Substitutions in a minibinder against a DUF503 protein

The target is the DUF503 domain-containing protein from a Myxococcales bacterium.

Target sequence: MFVGVCRVDLGLHDNFSLKGKRSVVKRLIHRCRNRFNLAMNEVADNDNLTHAVIGFSVVGNDRAFVNSCINKIVDFIEIEAEGTLEHFTFEIENY

Starting binder: DFEFLNPIREALREADAAIRAAESEEAVRELFAEHEARMAEIYEALMAEAEEEEGEQGIQNRLQIENSVGFSLRRSRRVSARVIERLRQ

This is the structural model for those sequences.
Amino acid sequence: MFVGVCRVDLGLHDNFSLKGKRSVVKRLIHRCRNRFNLAMNEVADNDNLTHAVIGFSVVGNDRAFVNSCINKIVDFIEIEAEGTLEHFTFEIENY
Amino acid sequence: DFEFLNPIREALREADAAIRAAESEEAVRELFAEHEARMAEIYEALMAEAEEEEGEQGIQNRLQIENSVGFSLRRSRRVSARVIERLRQ
């Protein structure tokens, strides 16, 4: 069983309030949850108005499958985010 | 943690800035081709070092390189297409 975990760092340079940030992040997470079978939340920098850290995980029976899912989700975030995907990191573990 | 990916990240930031500032379709295409060539050089150098690592860490490092280069190229292609569309208006 393989579990992939990914950290995504988003720049929100046009945001000026915590309410605005929460709305941007919430919309992105809802879009991802509607499209993909994943667990996903904001996981750090919650009080930072211009940056968001999103974490997600996926599970599968094959490393290549889990890797493909990560790439698809990261691309979807890049396209749908109301901000800039600055970088991402991930790990895939066998359990 | 993945500091060896920093050349890819820096190259992508530079390509994004240059492509978004381009004032012609020809300039956009030239800048994207330069980014592709730069990614190919970085990929070869990083993969050569990653081949020295055996086991699970080597597998993970090669996936990091492949995914990061792949993302960099796909994002720059999307940015290029958007800038070209804007310039045609």

All structures and binding changes described here are a model's predictions, not measurements.

1. Phe2Leu/Gln60Phe/Asn67Met alters the binder's N-terminal loop and third helix. Phe2 rests on target Thr89, Gln60 hydrogen-bonds to the backbone of target Ile92, and binder Asn67 hydrogen-bonds to target Asn67 and Asn71. Computed binding goes down. All three new side chains touch the target, but those hydrogen bonds disappear, as does binder Glu56's salt bridge to target Arg63. Nonpolar contact apparently fails to repay the polar losses.

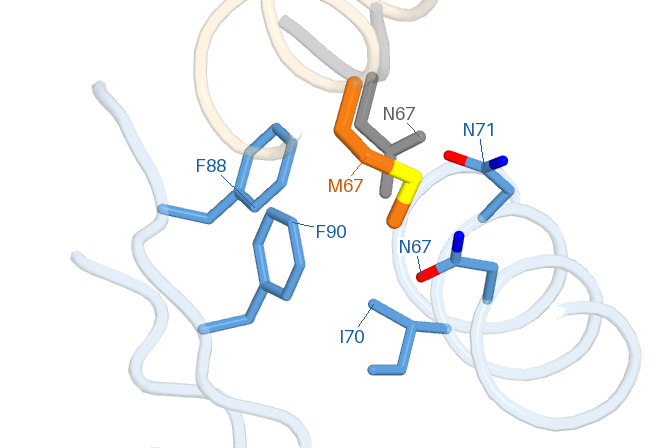
Asn67Met near target Asn67, Ile70, Asn71 and Phe90, with the old side chain gray, the new one orange and target residues blue. In every panel, a dashed line is a polar contact in that particular model; only those that persist from model to model count as bonds in the text.

2. Ile59Val/Phe71Ile shrinks two third-helix residues. Ile59 lies against target Arg63, while Phe71 sits between target helix and strand, touching Val74, Glu78, Leu85 and Phe88. The pair is predicted to impair binding. Val59 keeps its contact, but Ile71 reaches only target Val74 and Phe88, suggesting that it underfills the ring's space.

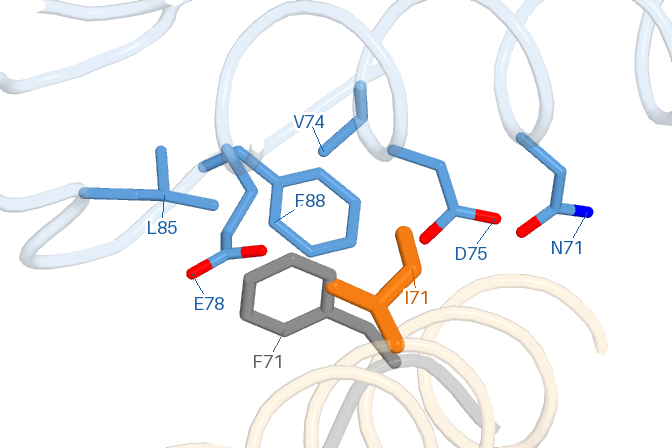
Phe71Ile among target Val74, Glu78, Leu85 and Phe88.

3. Ile59Leu/Leu63Phe changes two residues that touch target Arg63, with Leu63 also meeting target Phe90. This variant is expected to be a weaker binder. Leu59 only grazes Arg63, while Phe63 keeps both partners and adds target Asn67. The ring may fit awkwardly, but the contacts give no clear explanation.

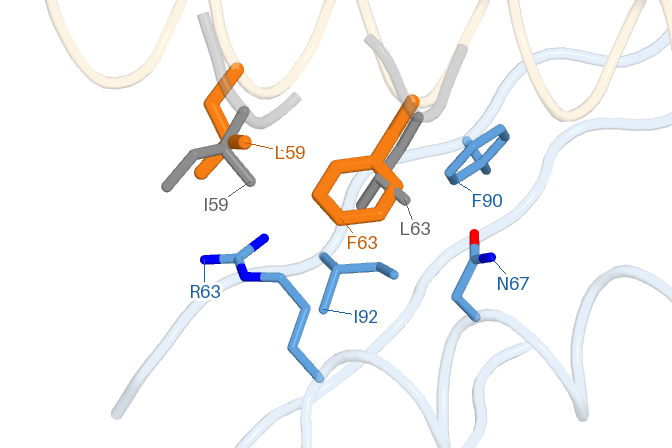
Ile59Leu/Leu63Phe beside target Arg63, Asn67 and Phe90.

4. Ile59Glu/Ser68Arg puts charges where Ile59 meets target Arg63 and Ser68 brushes target Phe88. Computed binding is about unchanged, and the starting design remains the baseline. Glu59 has no lasting contact, while Arg68 lies along target Phe88 and Phe90 and hydrogen-bonds to the Phe88 backbone. Gains and losses may cancel.

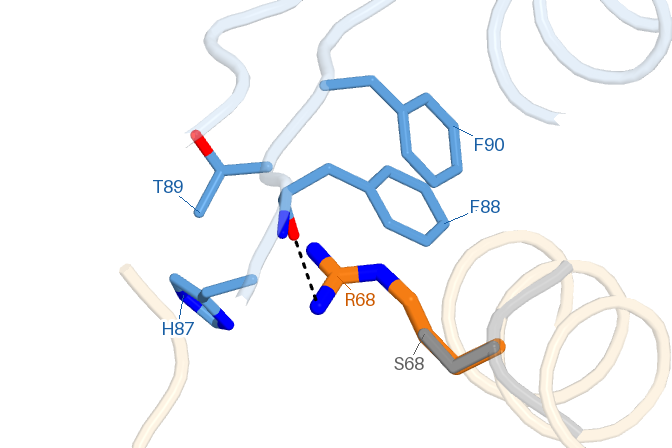
Ser68Arg with target His87, Phe88, Thr89 and Phe90.

5. Phe2Asn/Arg9Trp/Glu85Ala spans the binder. Phe2 touches target Thr89, Arg9 in the first helix touches target His87, and Glu85 has no stable partner on the target. The combination is predicted to improve binding and becomes the baseline. Trp9 covers target His87 and Phe88, Asn2 hardly reaches Thr89, and Ala85 stays out of contact. The broad indole lying on the strand is a plausible cause, though it is not tested alone.

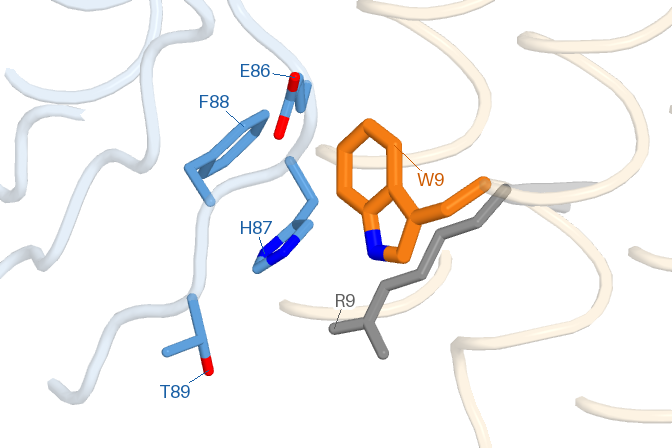
Arg9Trp beside target Glu86, His87, Phe88 and Thr89.

6. Leu63Phe/Phe71Arg replaces the leucine on target Arg63 and Phe90 and the ring between target helix and strand. It is predicted to destabilize the complex severely. The binder cannot be placed reliably, so its new contacts are unknown. Putting a charge among target Val74, Leu85 and Phe88 is probably costly, and Phe63 may contribute.

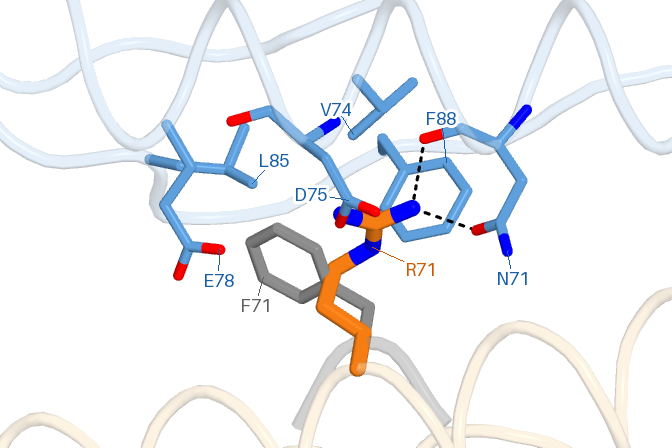
Phe71Arg with target Val74, Glu78, Leu85 and Phe88.

7. Trp9Asn/Phe71Met removes two aromatic residues that both touch target Phe88. Computed binding goes down sharply. Asn9 merely skims target Glu86 and His87, and Met71 retains only Phe88 of the ring's partners. Small gains elsewhere seem unable to offset the loss of two broad packing surfaces.

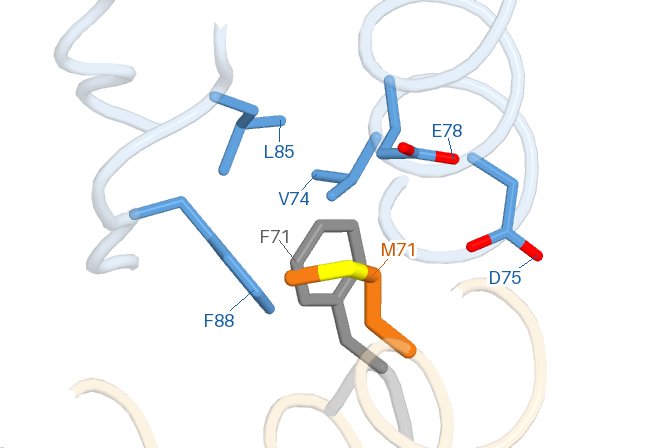
Phe71Met among target Val74, Glu78, Leu85 and Phe88.

8. Asn2Tyr/Phe71Leu/Arg78Glu changes the loop residue near target Thr89, the same ring, and a third-helix arginine that pairs with target Asp75 and touches Ile79. The set is predicted to be very harmful. Tyr2 gains a hydrogen bond to target Glu91, but Leu71 misses target Val74 and Glu78, and the binder's new Glu78 finds no partner. Poorer filling and repulsion from the acidic target helix are both plausible.

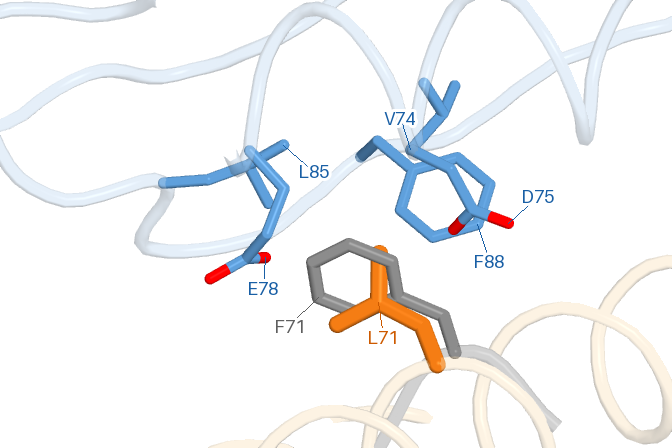
Phe71Leu near target Val74, Glu78, Leu85 and Phe88.

9. Arg74Asn/Arg78Phe replaces both arginines that form salt bridges with target Asp75. The result is expected to be a much weaker binder. No trustworthy bound arrangement emerges. A reasonable inference is that this acidic patch needs some positive charge opposite it.

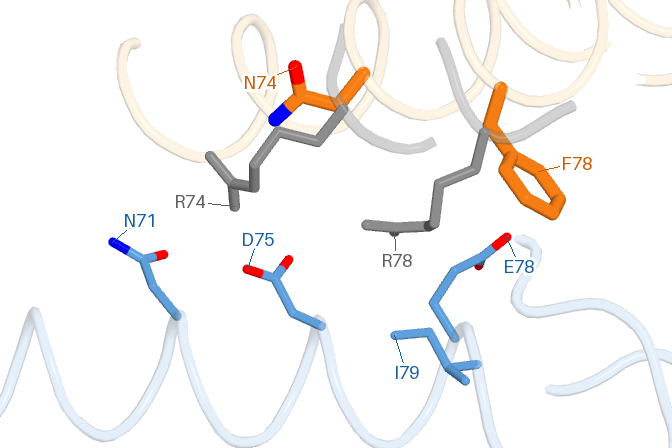
Arg74Asn/Arg78Phe with target Asn71, Asp75, Glu78 and Ile79.

10. Asn67Trp/Ser68Asp/Arg75Trp alters the middle of the third helix. Binder Asn67 bonds to two target asparagines, Ser68 is near target Phe88, and Arg75 pairs with target Glu78 while hydrogen-bonding to the Leu85 backbone. Computed binding falls steeply. The complex is too uncertain for contacts to be read, but two bulky tryptophans are unlikely to reproduce those polar interactions.

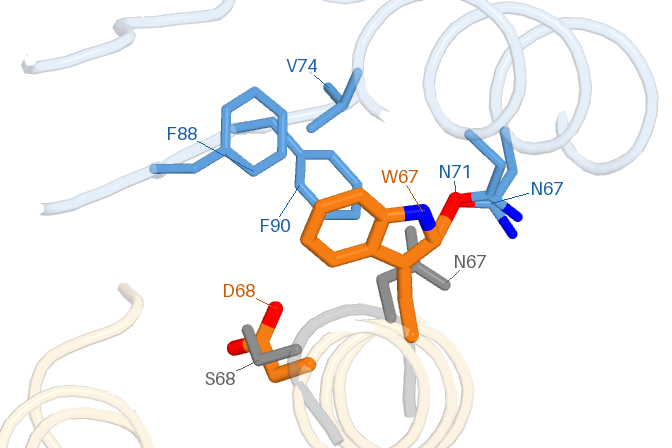
Asn67Trp/Ser68Asp with target Asn67, Asn71, Phe88 and Phe90.

11. In Asn2Arg/Gln60Asn, the outgoing Asn2 grazes target Thr89, and Gln60 touches target Glu91 and bonds to the backbone of Phe90 and Ile92. The pair is predicted to be harmless, without benefit, and is not kept. Arg2 forms a salt bridge with Glu91, while the shorter Asn60 keeps the Ile92 bond but loses the one to Phe90. This looks like an even trade.

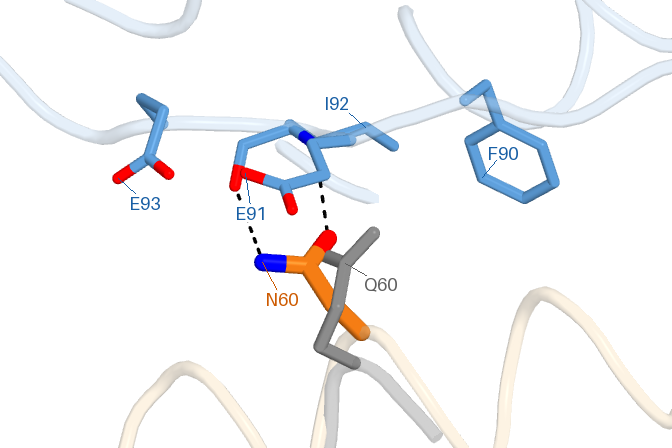
Gln60Asn beside target Phe90, Glu91, Ile92 and Glu93.

12. Glu56Gln/Phe71Met neutralizes the salt-bridge partner of target Arg63 and replaces the ring that spans target Val74, Glu78, Leu85 and Phe88. The variant is predicted to destabilize the complex. Gln56 hydrogen-bonds to target Arg63 and the Ile92 backbone, while Met71 again touches only Phe88. Either the missing charge or the reduced packing could be responsible.

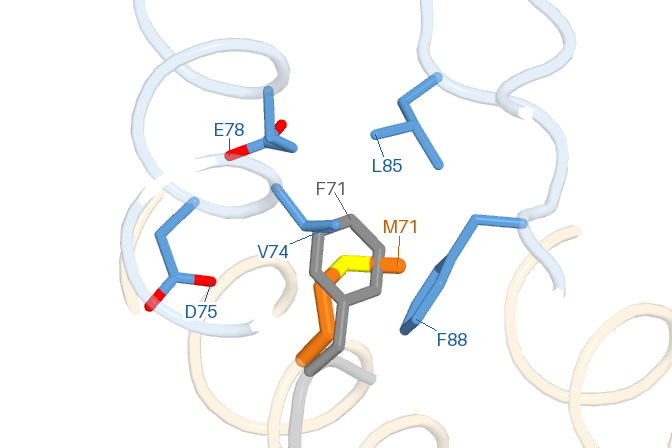
Phe71Met with target Val74, Asp75, Glu78, Leu85 and Phe88.

13. Glu56Trp/Arg75His changes residues that form salt bridges with target Arg63 and Glu78, respectively. Together the substitutions are predicted to be harmful. Trp56 makes no persistent contact, and His75 hydrogen-bonds to Glu78 but no longer to the target's Leu85 backbone. Losing both charge pairs, along with arginine's reach, probably explains the drop.

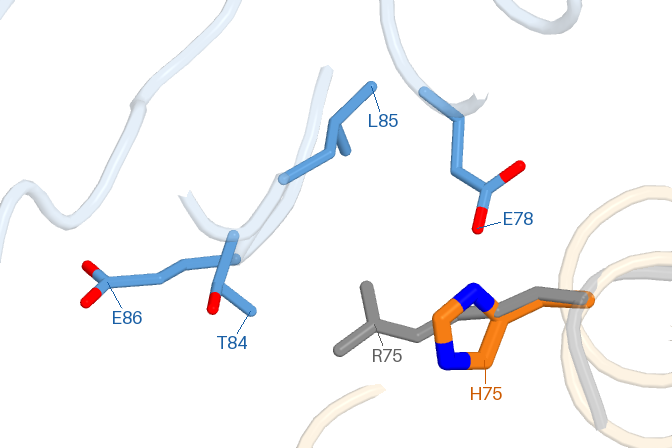
Arg75His near target Glu78, Thr84, Leu85 and Glu86.

14. Ala40Arg/Leu63Glu/Ala85Glu changes two alanines outside the interface, in the second and third helices, and the leucine on target Arg63 and Phe90. Computed binding holds roughly level, and the baseline stays. Glu63 preserves both contacts and adds a salt bridge to Arg63, while binder Gln60 loses its bond to Phe90. The new charge pair may just cover that loss and the cost of partly burying a carboxylate.

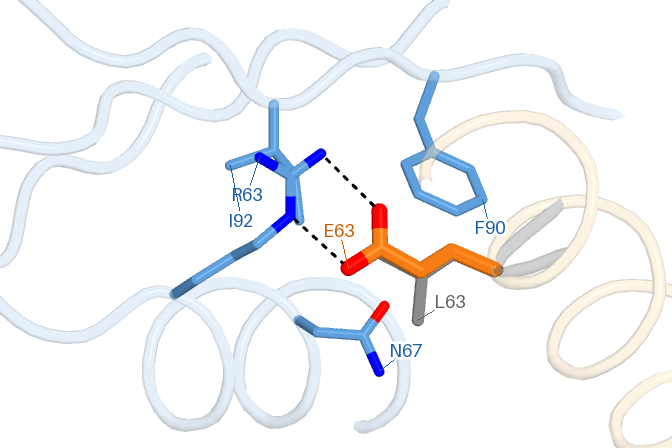
Leu63Glu beside target Arg63, Asn67, Phe90 and Ile92.

15. Asp1Leu/Arg78Ala replaces the first residue, which has no regular target contact, and the arginine on target Asp75 and Ile79. The change is predicted to be harmless but is not carried forward. Neither new residue engages the target. Arg78 thus seems dispensable here, perhaps because binder Arg74 and Arg75 still face the acidic patch.

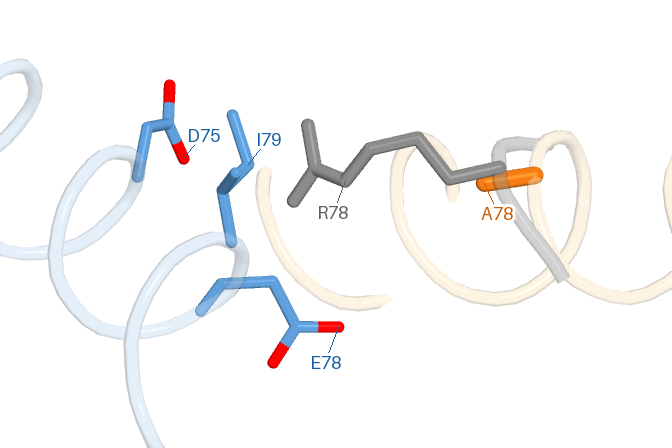
Arg78Ala opposite target Asp75, Glu78 and Ile79.

16. Glu56Phe/Asn67His/Ser68Thr alters the partner of target Arg63, the amide linking target Asn67 and Asn71, and the serine near target Phe88. It is predicted to impair binding. Phe56 lies against target Arg63, Ile92 and Glu93 without a salt bridge. His67 packs more widely but loses the hydrogen bond to Asn71, and Thr68 remains marginal. As in variant 1, added contact seems a poor exchange for matched polar groups.

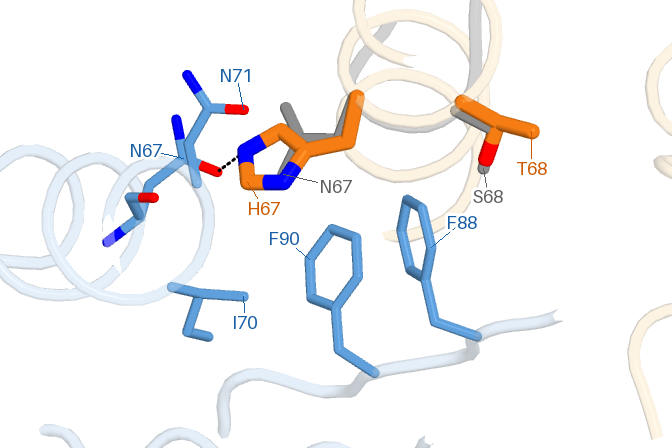
Asn67His/Ser68Thr near target Asn67, Ile70, Asn71, Phe88 and Phe90.

17. Asn67Leu/Phe71Met/Arg74Gln changes three successive turns facing the target helix, where the old residues contact target Asn71, Val74 and Asp75, among others. A far weaker binder is expected. The model finds no dependable placement, plausibly because hydrogen bonds, aromatic packing and a salt bridge are removed together.

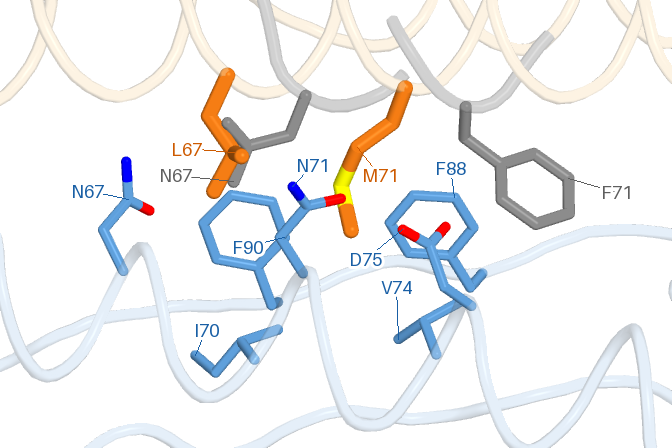
Asn67Leu/Phe71Met with target Asn67, Asn71, Val74, Phe88 and Phe90.

18. Gln60Asn/Gln64Asn shortens two third-helix amides. Both bond to the backbone of target Phe90, and Gln60 also to that of Ile92. Computed binding goes up, and this becomes the baseline. Asn60 keeps the Ile92 bond, while Asn64 keeps the Phe90 bond and adds one to target Thr89. Binder Arg78 now pairs with target Glu78. Since Gln60Asn brings no gain in variant 11, Asn64 or the pairing may fit the strand better, although Asn2Arg clouds that comparison.

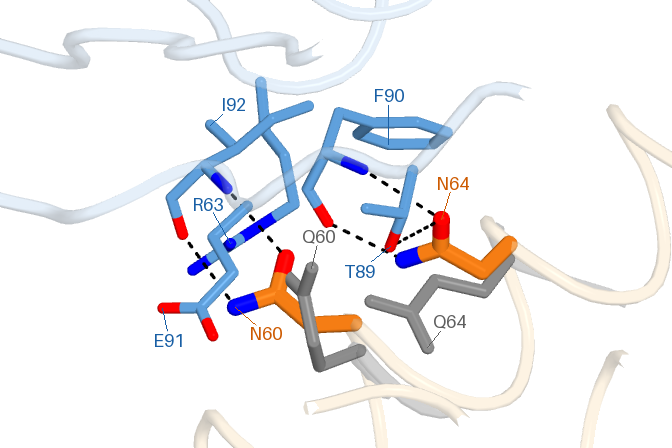
Gln60Asn/Gln64Asn along target Thr89, Phe90, Glu91 and Ile92.

19. Asn60Ala/Arg75Leu/Arg78Ala removes the amide bonded to target Ile92 and both arginines paired with target Glu78. It is predicted to destabilize the complex greatly. Neither alanine holds a contact, and Leu75 touches Glu78 with no salt bridge or bond to the target's Leu85 backbone. Because Arg78Ala is tolerated in variant 15, the other substitutions, or the combined loss of charge, are the likelier causes.

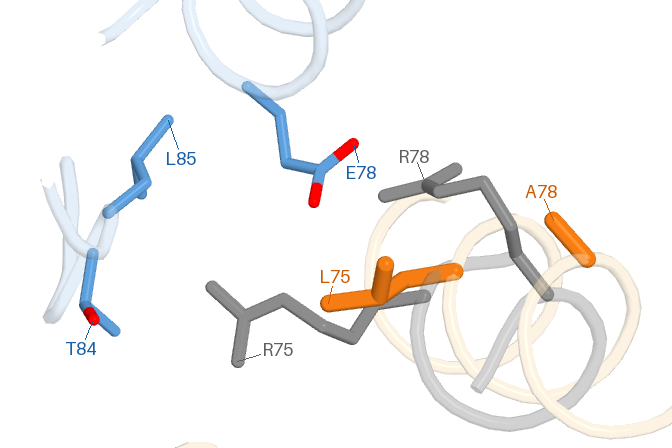
Arg75Leu/Arg78Ala near target Glu78, Thr84 and Leu85.

The best design by predicted binding is variant 18, which carries Phe2Asn/Arg9Trp/Gln60Asn/Gln64Asn/Glu85Ala relative to the start and has a confidently modelled interface.

Final binder: DNEFLNPIWEALREADAAIRAAESEEAVRELFAEHEARMAEIYEALMAEAEEEEGEQGINNRLNIENSVGFSLRRSRRVSARVIARLRQ

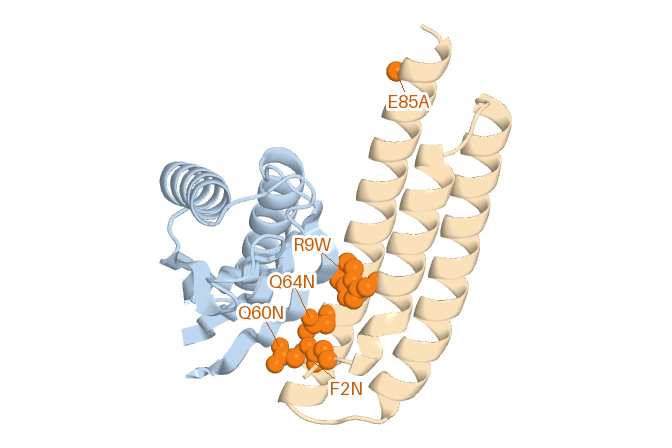
The final complex, with the target pale blue, the binder pale orange and side chains that differ from the start as orange spheres.

The predictions favor a binder helix that lies along both the target's helix and its neighboring strand. They favor phenylalanine at binder position 71, spanning target Val74, Glu78, Leu85 and Phe88. Every variant replacing it loses computed binding, though each has other substitutions too. Tryptophan at position 9 appears to extend this packing over target His87 and Phe88. Short amides suit positions 60 and 64, which bond to the strand's backbone, and position 67, which bonds to target Asn67 and Asn71.

At the ends of the interface, the predictions favor complementary charges: binder Glu56 opposite target Arg63, and binder Arg74 and Arg75 opposite target Asp75 and Glu78. Binder positions 2, 59, 63, 68 and 78 each tolerate some change, with leucine or glutamate both acceptable at 63. The predictions argue against aliphatic or charged residues at 71, stripping several arginines from the face opposite the acidic patch, and trading hydrogen bonds or salt bridges for hydrophobic bulk.